# Mutating a minibinder against a YceI-like protein

A phenylalanine in a hydrophobic loop, flanked by leucine and isoleucine, marks this site on a bacterial lipid/polyisoprenoid-binding YceI-like domain-containing protein. Histidines, arginines and asparagines supply polar partners.

Target sequence: MLALVALLLCAPPAGQLLDLRKGTLTYTVVHRLHEVRATSQQVEGRALAQPDGTVKVQVRVRVATFDSGNSNRDEHMREATHEQSHPYAEVKGTMSGVTVPLQQPLETTLHGTVELNGEKQAQDVAVKLQPAGGGVRATFAFPLSLEAFKVERPQLLFIKIDDRAVISGDLRFETAR

Starting 64-residue binder: MSEAEREFQKTPYTLDEVLKMLAQWVNITPKLRKALKEFYEKNAKNGRVTGKKILAFLEEYFKQ

In silico complex, binder last:
Amino acid sequence: MLALVALLLCAPPAGQLLDLRKGTLTYTVVHRLHEVRATSQQVEGRALAQPDGTVKVQVRVRVATFDSGNSNRDEHMREATHEQSHPYAEVKGTMSGVTVPLQQPLETTLHGTVELNGEKQAQDVAVKLQPAGGGVRATFAFPLSLEAFKVERPQLLFIKIDDRAVISGDLRFETAR
Amino acid sequence: MSEAEREFQKTPYTLDEVLKMLAQWVNITPKLRKALKEFYEKNAKNGRVTGKKILAFLEEYFKQ
């Protein structure tokens, strides 16, 4: 009796794997004189949606793929994040109350950890989820502190960029094949 | 304000020096190059303008 019940309680629940198929990730930094946006379209990611509404997410991007429209500026940002030693920026985290397939738009929070420049920081990210052709479109924006990640802030005319960077994204996830 | 920022504001620079510093972070468009050339024509003494005046000009330029 107890062995049979224990076997049933240990059966793994079926989960649904989703892959990031396309999307953009943008960082925005501000100098006293000038705002800079850099975008990557080479974002990698995967999500595991469980029947209980828990979704585990991992998203990463090679720092070298951000394009701000100025090669000197992009070089300075790679140097500031020590790209040769830390080629990826990454977020891992968990959302709750998410049913896949998604039937209607949902706003939720990703409770995650951001890794940048070899440093990790806990980060809650407000995320909008929308149904998208049998998959999910995720959009978000959140600030981060460059000093919290030990990023030496680049400067122009001896004035450093602001410590606050805004990270935004528009990511499409689809069921794995 | 840092000591480096304070020293920048007091120091006179040529147009070429300013363009070189700017190019490390911003695109030098034909519009910006022309605007800086005109600013230097009106304000330079011996081909130089202080960092303080350059900064004030650029703040106005980028607000437009």

All structures and binding outcomes here are computed predictions, not measurements. Each variant makes one mutation in the parent sequence, meaning the best design so far, and is compared with it.

## Gln24Leu

In binder helix 2, Gln24 hydrogen-bonds to target His76 through both backbone and side chain. Does Gln24Leu push affinity up or down?

Prediction: Down. Leucine only grazes target Asn72, Arg73 and His76, and binder Phe62 loses contact with target Leu33. The missing hydrogen bonds probably explain the decline.

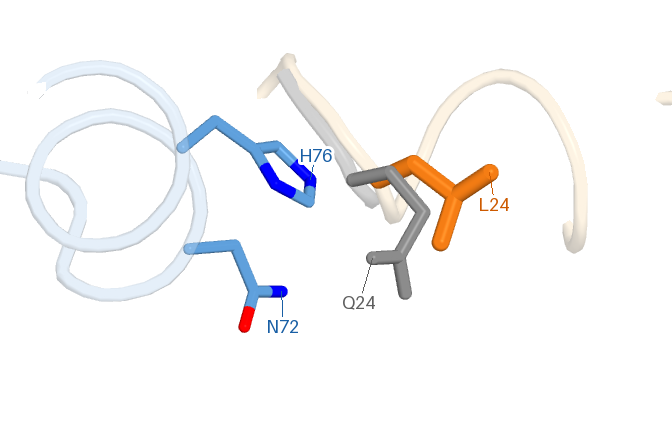
Gln24Leu near target Asn72 and His76, with the old side chain gray, the new one orange and target residues blue. The close-ups each come from a single predicted structure, whose polar contacts are dashed; the text counts only contacts that most of the models share.

## Asn27Arg

Asn27, in a binder loop, hydrogen-bonds to target Asn70 and the backbone of target Gly69. Does Asn27Arg improve recognition?

Prediction: No, recognition worsens sharply. The model cannot place this variant reliably. Arginine may be too long to reproduce asparagine's close polar contacts.

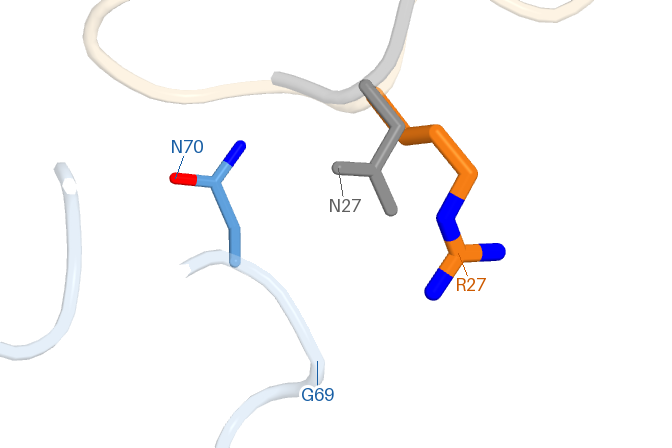
Asn27Arg with target Gly69 and Asn70.

## Glu5Tyr

Glu5, in binder helix 1, forms a salt bridge with target Arg32 and rests against target Ile159. How does Glu5Tyr affect recognition?

Prediction: Recognition improves, and Tyr5 joins the parent sequence. It hydrogen-bonds to target Arg32 and packs against target Phe158 and Ile159, while binder Trp25 gains packing and a hydrogen bond with target His34. Tyrosine plausibly suits this mixed surface by offering both a ring and a hydroxyl.

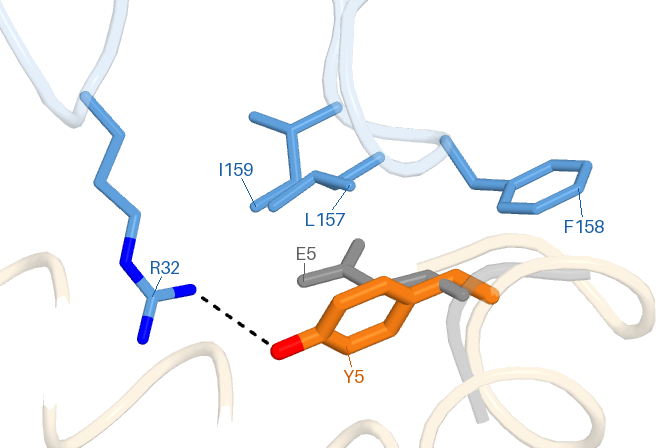
Glu5Tyr with target Arg32, Leu157, Phe158 and Ile159.

## Leu58Val

Leu58, in binder helix 4, lies against target Leu33. What happens to binding with Leu58Val?

Prediction: Binding decreases. Valine touches target Leu157 instead. Binder Gln24 loses its backbone bond to target His76, and binder Trp25 its contacts with target His34, suggesting that the shorter side chain changes how the binder sits.

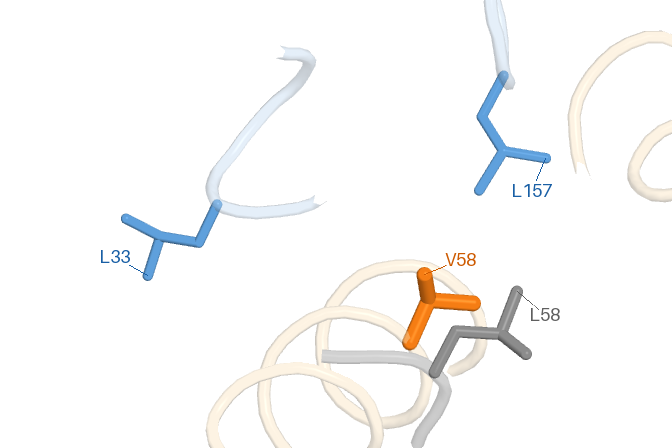
Leu58Val with target Leu33 and Leu157.

## Trp25Phe

Trp25, in binder helix 2, nestles among target His34, Val36, Arg73, His76, Met77, Pro154, Leu156 and Ile161. It hydrogen-bonds to His34 and, through its backbone, Arg73. Does Trp25Phe raise or lower affinity?

Prediction: Affinity falls steeply, and no dependable binding arrangement emerges. Phenylalanine's smaller ring probably cannot span the pocket as tryptophan's indole does.

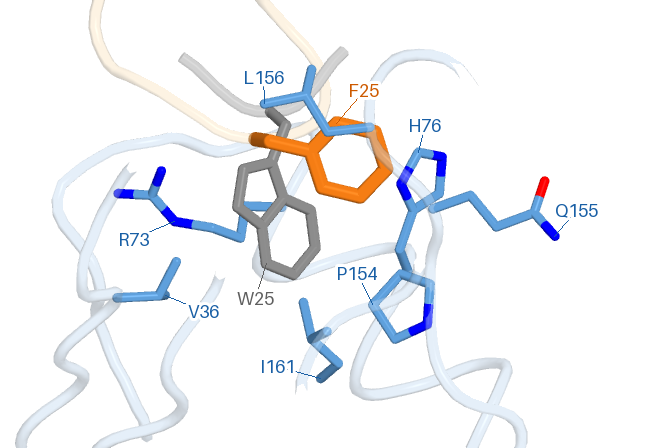
Trp25Phe among target residues including Val36, Arg73, His76 and Leu156.

## Phe62Ser

Phe62, in binder helix 4, contacts target Leu33. Does Phe62Ser confer better recognition?

Prediction: No, recognition is far worse, and the binder's placement becomes uncertain. Small, polar serine probably leaves the target's leucine poorly covered.

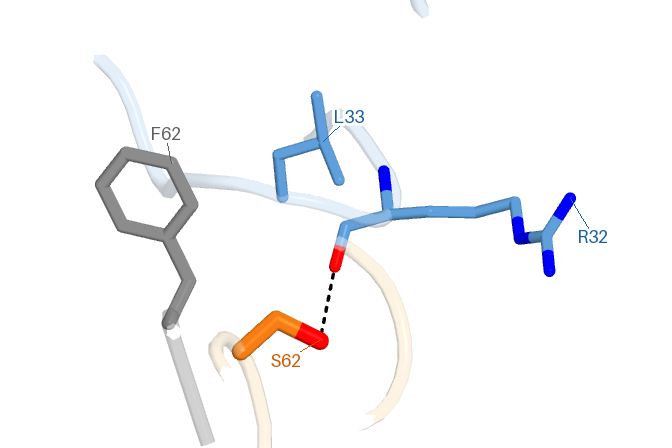
Phe62Ser with target Arg32 and Leu33.

## Asn27Tyr

Binder Asn27 hydrogen-bonds to the target loop at Gly69 and Asn70. What is the effect of Asn27Tyr on recognition?

Prediction: Recognition suffers badly. There is no trustworthy complex to inspect, but a bulky ring may not fit where the compact amide does.

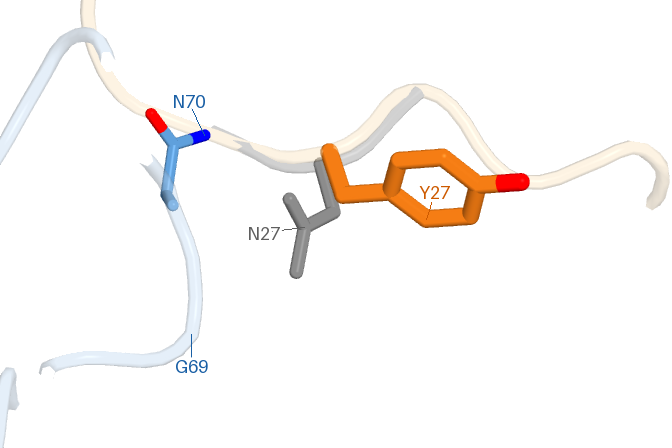
Asn27Tyr with target Gly69 and Asn70.

## Gln24Glu

Binder Gln24 makes backbone and side-chain hydrogen bonds to target His76. If Gln24Glu is introduced, what happens to binding?

Prediction: Binding increases, and Glu24 is carried forward. The same bonds remain, so contacts alone do not explain the gain. Glutamate keeps glutamine's reach, and its negative charge may make it a better partner for histidine.

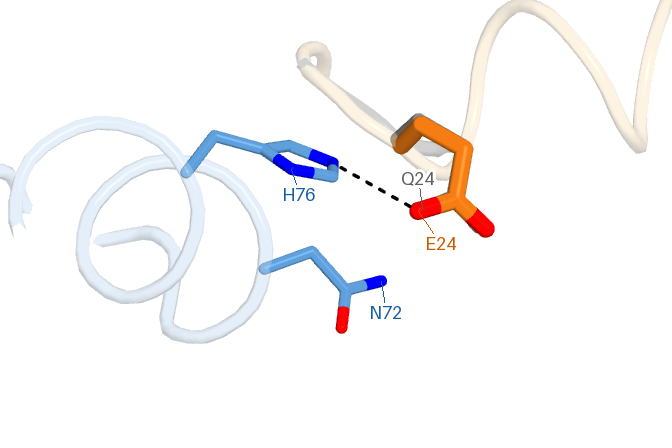
Gln24Glu with target Asn72 and His76.

## Ala4Leu

Ala4, in binder helix 1, touches target Phe158. Which way does Ala4Leu move affinity?

Prediction: Down. Leucine touches the same phenylalanine and finds no new partner. The contacts offer no clear cause for the loss.

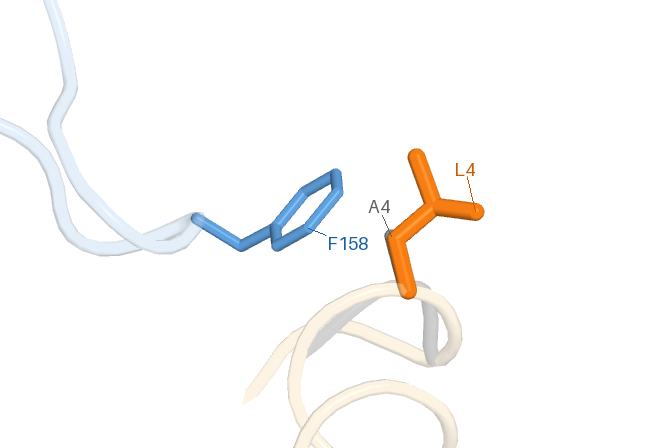
Ala4Leu with target Phe158.

## Glu24Asp

Binder Glu24 holds target His76 through backbone and side-chain hydrogen bonds. Does Glu24Asp improve recognition?

Prediction: No, recognition worsens. Aspartate keeps those bonds and also packs against the histidine, so no lost contact accounts for this. With charge unchanged, its shorter reach may impose poorer geometry.

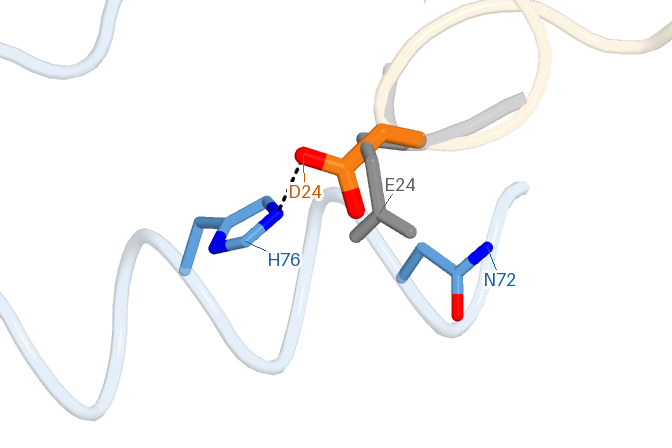
Glu24Asp with target Asn72 and His76.

## Val26Thr

Val26, in the binder loop, only brushes target His34, Asn70 and Leu156. How does recognition respond to Val26Thr?

Prediction: Recognition improves, and Thr26 enters the parent sequence. It packs against target His34 and hydrogen-bonds to it. Binder Trp25 gives up its contacts with target His34 and His76 but gains target Val29. The benefit probably comes from adding a hydroxyl while keeping valine's shape.

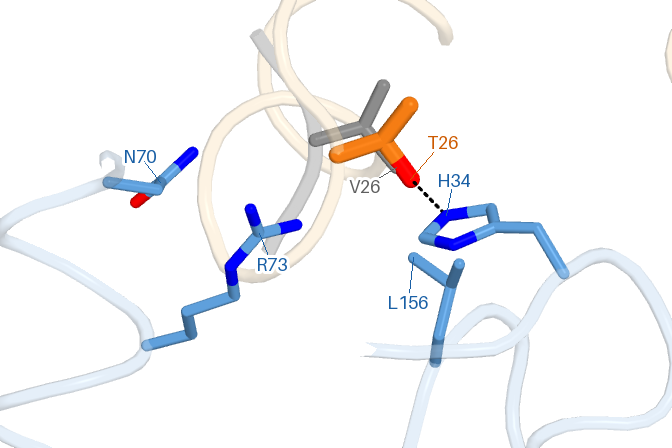
Val26Thr with target His34, Asn70, Arg73 and Leu156.

## Phe62Asp

Binder Phe62 now lies against both Leu33 and His34 of the target. What does Phe62Asp do to binding?

Prediction: Binding decreases greatly, with no reliable docked structure. As with serine, losing the large hydrophobic ring is the likely cause, and burying a charge could add to the cost.

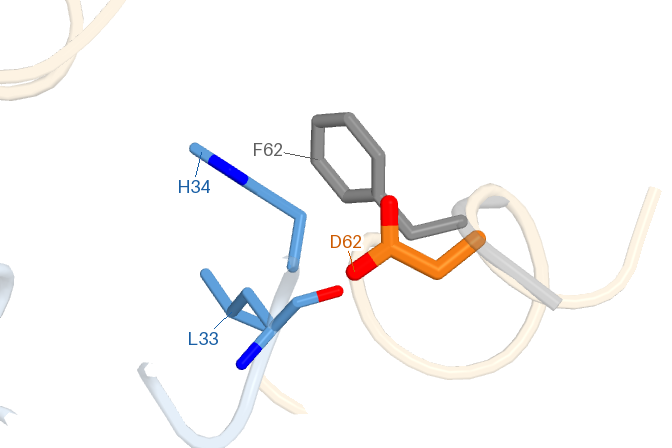
Phe62Asp overlaid on the parent's pose, with target Leu33 and His34.

## Leu55Asp

Leu55, in binder helix 4, bridges target Leu33 and Ile159. Does Leu55Asp send affinity up or down?

Prediction: Far down. The model finds no convincing way to seat the binder. A carboxylate between these hydrophobic residues would probably shed water without gaining a polar partner.

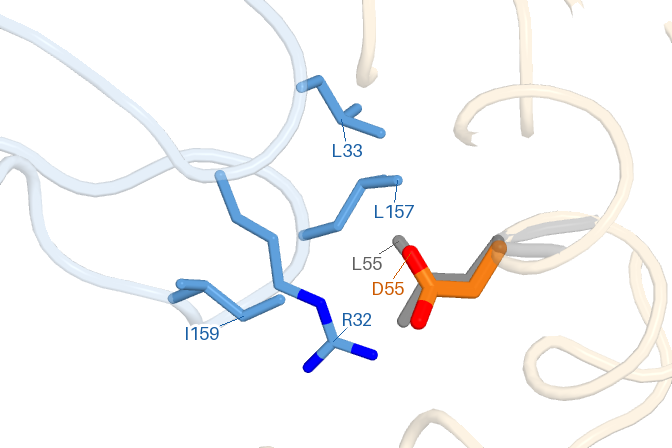
Leu55Asp overlaid on the parent's pose, with target Arg32, Leu33, Leu157 and Ile159.

## Ala4Leu alongside Thr26

Binder Ala4 still touches target Phe158, but the parent sequence now carries Thr26. Does Ala4Leu improve recognition in this setting?

Prediction: No, recognition looks about the same. Leucine again contacts target Phe158, and binder Trp25 regains target His76. The mutation's cost seems to depend on context, though extra bulk helps in neither setting.

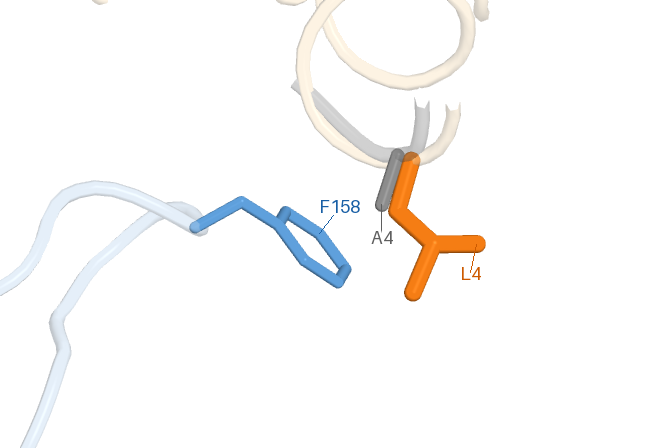
Ala4Leu beside target Phe158.

## Thr26Pro

Binder Thr26 rests against target His34 and hydrogen-bonds to it. How does Thr26Pro affect recognition?

Prediction: Recognition suffers severely, and the bound arrangement is uncertain. Proline removes the hydroxyl and restricts the backbone, which may distort the loop between binder Trp25 and Asn27.

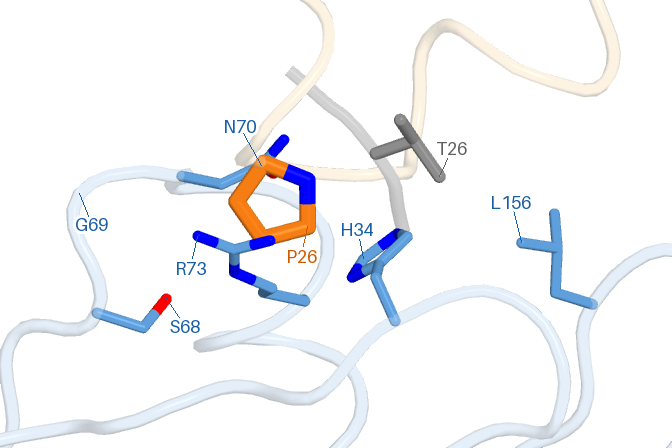
Thr26Pro overlaid on the parent's pose, with target residues including His34, Asn70 and Arg73.

## Leu58Ala

Binder Leu58 packs against target Leu33. What happens to binding after Leu58Ala?

Prediction: Binding decreases. Alanine still touches target Leu33, and binder Leu22 gains target Leu157, but binder Thr26 no longer packs against target His34. Together with valine, this suggests that leucine's full length helps position other contacts.

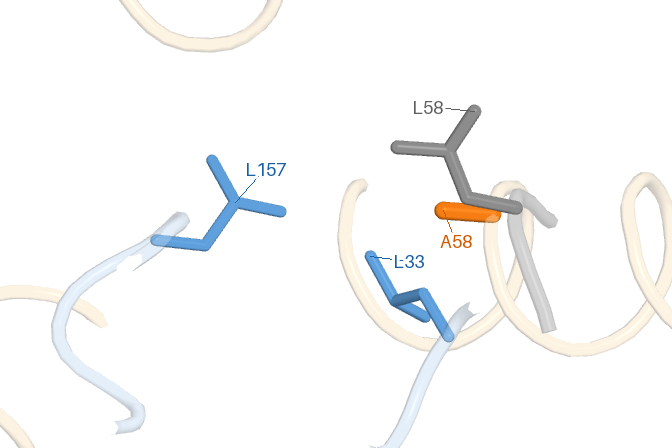
Leu58Ala with target Leu33 and Leu157.

## Asn27Leu

In the current parent sequence, binder Asn27 hydrogen-bonds to target Asn70. Does Asn27Leu push affinity up or down?

Prediction: Down. Leucine only skims target Gly69, Asn70 and Arg73, although the backbone of binder Thr26 gains a bond to target Asn70. Losing the amide probably hurts, while leucine's similar size may explain why it does less harm than arginine or tyrosine.

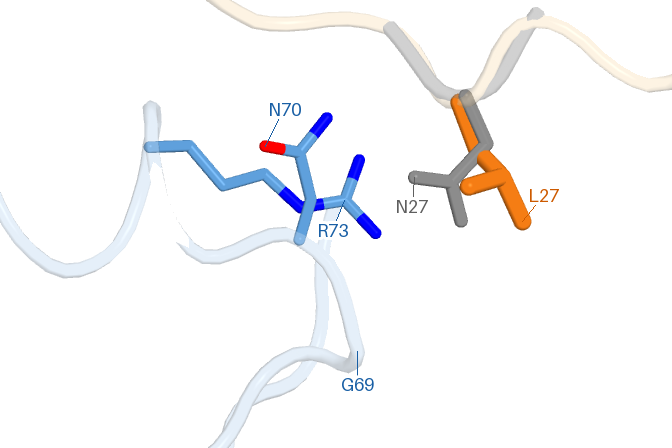
Asn27Leu with target Gly69, Asn70 and Arg73.

## Trp25Tyr

Binder Trp25 now contacts target Val29, Val36, Arg73, Met77, Pro154, Leu156 and Ile161, with a backbone bond to Arg73. Does Trp25Tyr confer better recognition?

Prediction: No, recognition worsens greatly. Tyrosine keeps the backbone bond and lies against target His76, Pro154, Gln155 and Leu156, but misses Val29, Val36, Met77 and Ile161. Binder Thr26 also loses its packing with target His34. New contacts from binder Asn27 and Glu59 apparently cannot offset an underfilled hydrophobic pocket.

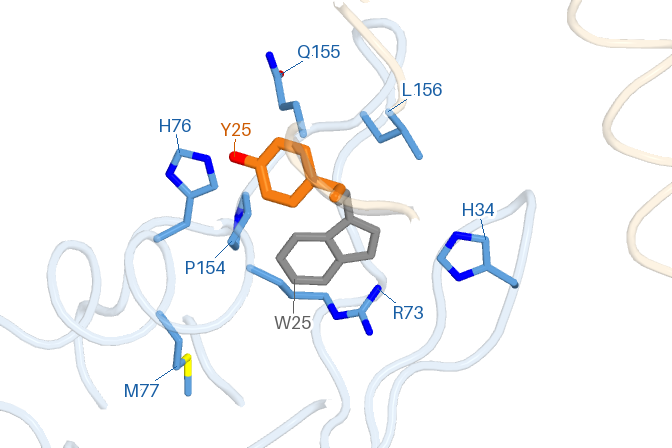
Trp25Tyr among target residues including Arg73, His76, Pro154 and Leu156.

## What this target wants from a binder

The best design carries Glu5Tyr, Gln24Glu and Val26Thr, and is predicted to bind far better than the starting binder.

Final sequence: MSEAYREFQKTPYTLDEVLKMLAEWTNITPKLRKALKEFYEKNAKNGRVTGKKILAFLEEYFKQ

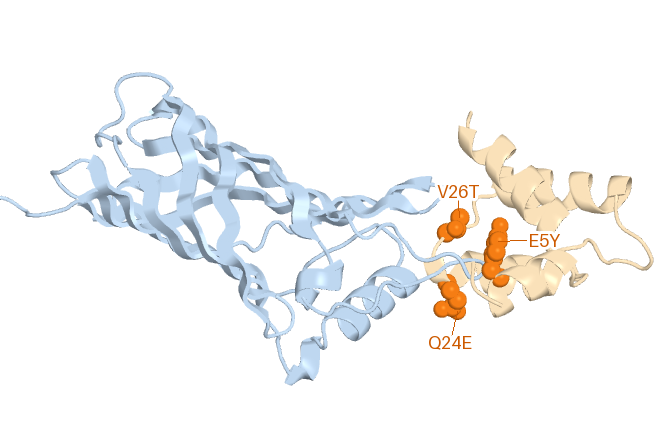
The whole final complex, with the target pale blue, the binder pale orange and side chains that differ from the start as orange spheres.

The predictions favor tryptophan at binder position 25, filling a largely hydrophobic pocket. Beside it, they favor well-sized polar residues on the binder: Glu24 for target His76, Thr26 for target His34 and Asn27 for target Asn70.

In binder helix 4, they favor Leu55, Leu58 and Phe62 as a hydrophobic cover for target Leu33. In helix 1, binder Tyr5 serves target Arg32, Phe158 and Ile159 together, and alanine suffices at position 4.

On the binder, the predictions argue against smaller rings at 25, proline at 26, bulky or nonpolar replacements at 27, and leucine or aspartate at 24. They also disfavor shortening Leu58 or placing small polar or acidic side chains at 55 and 62.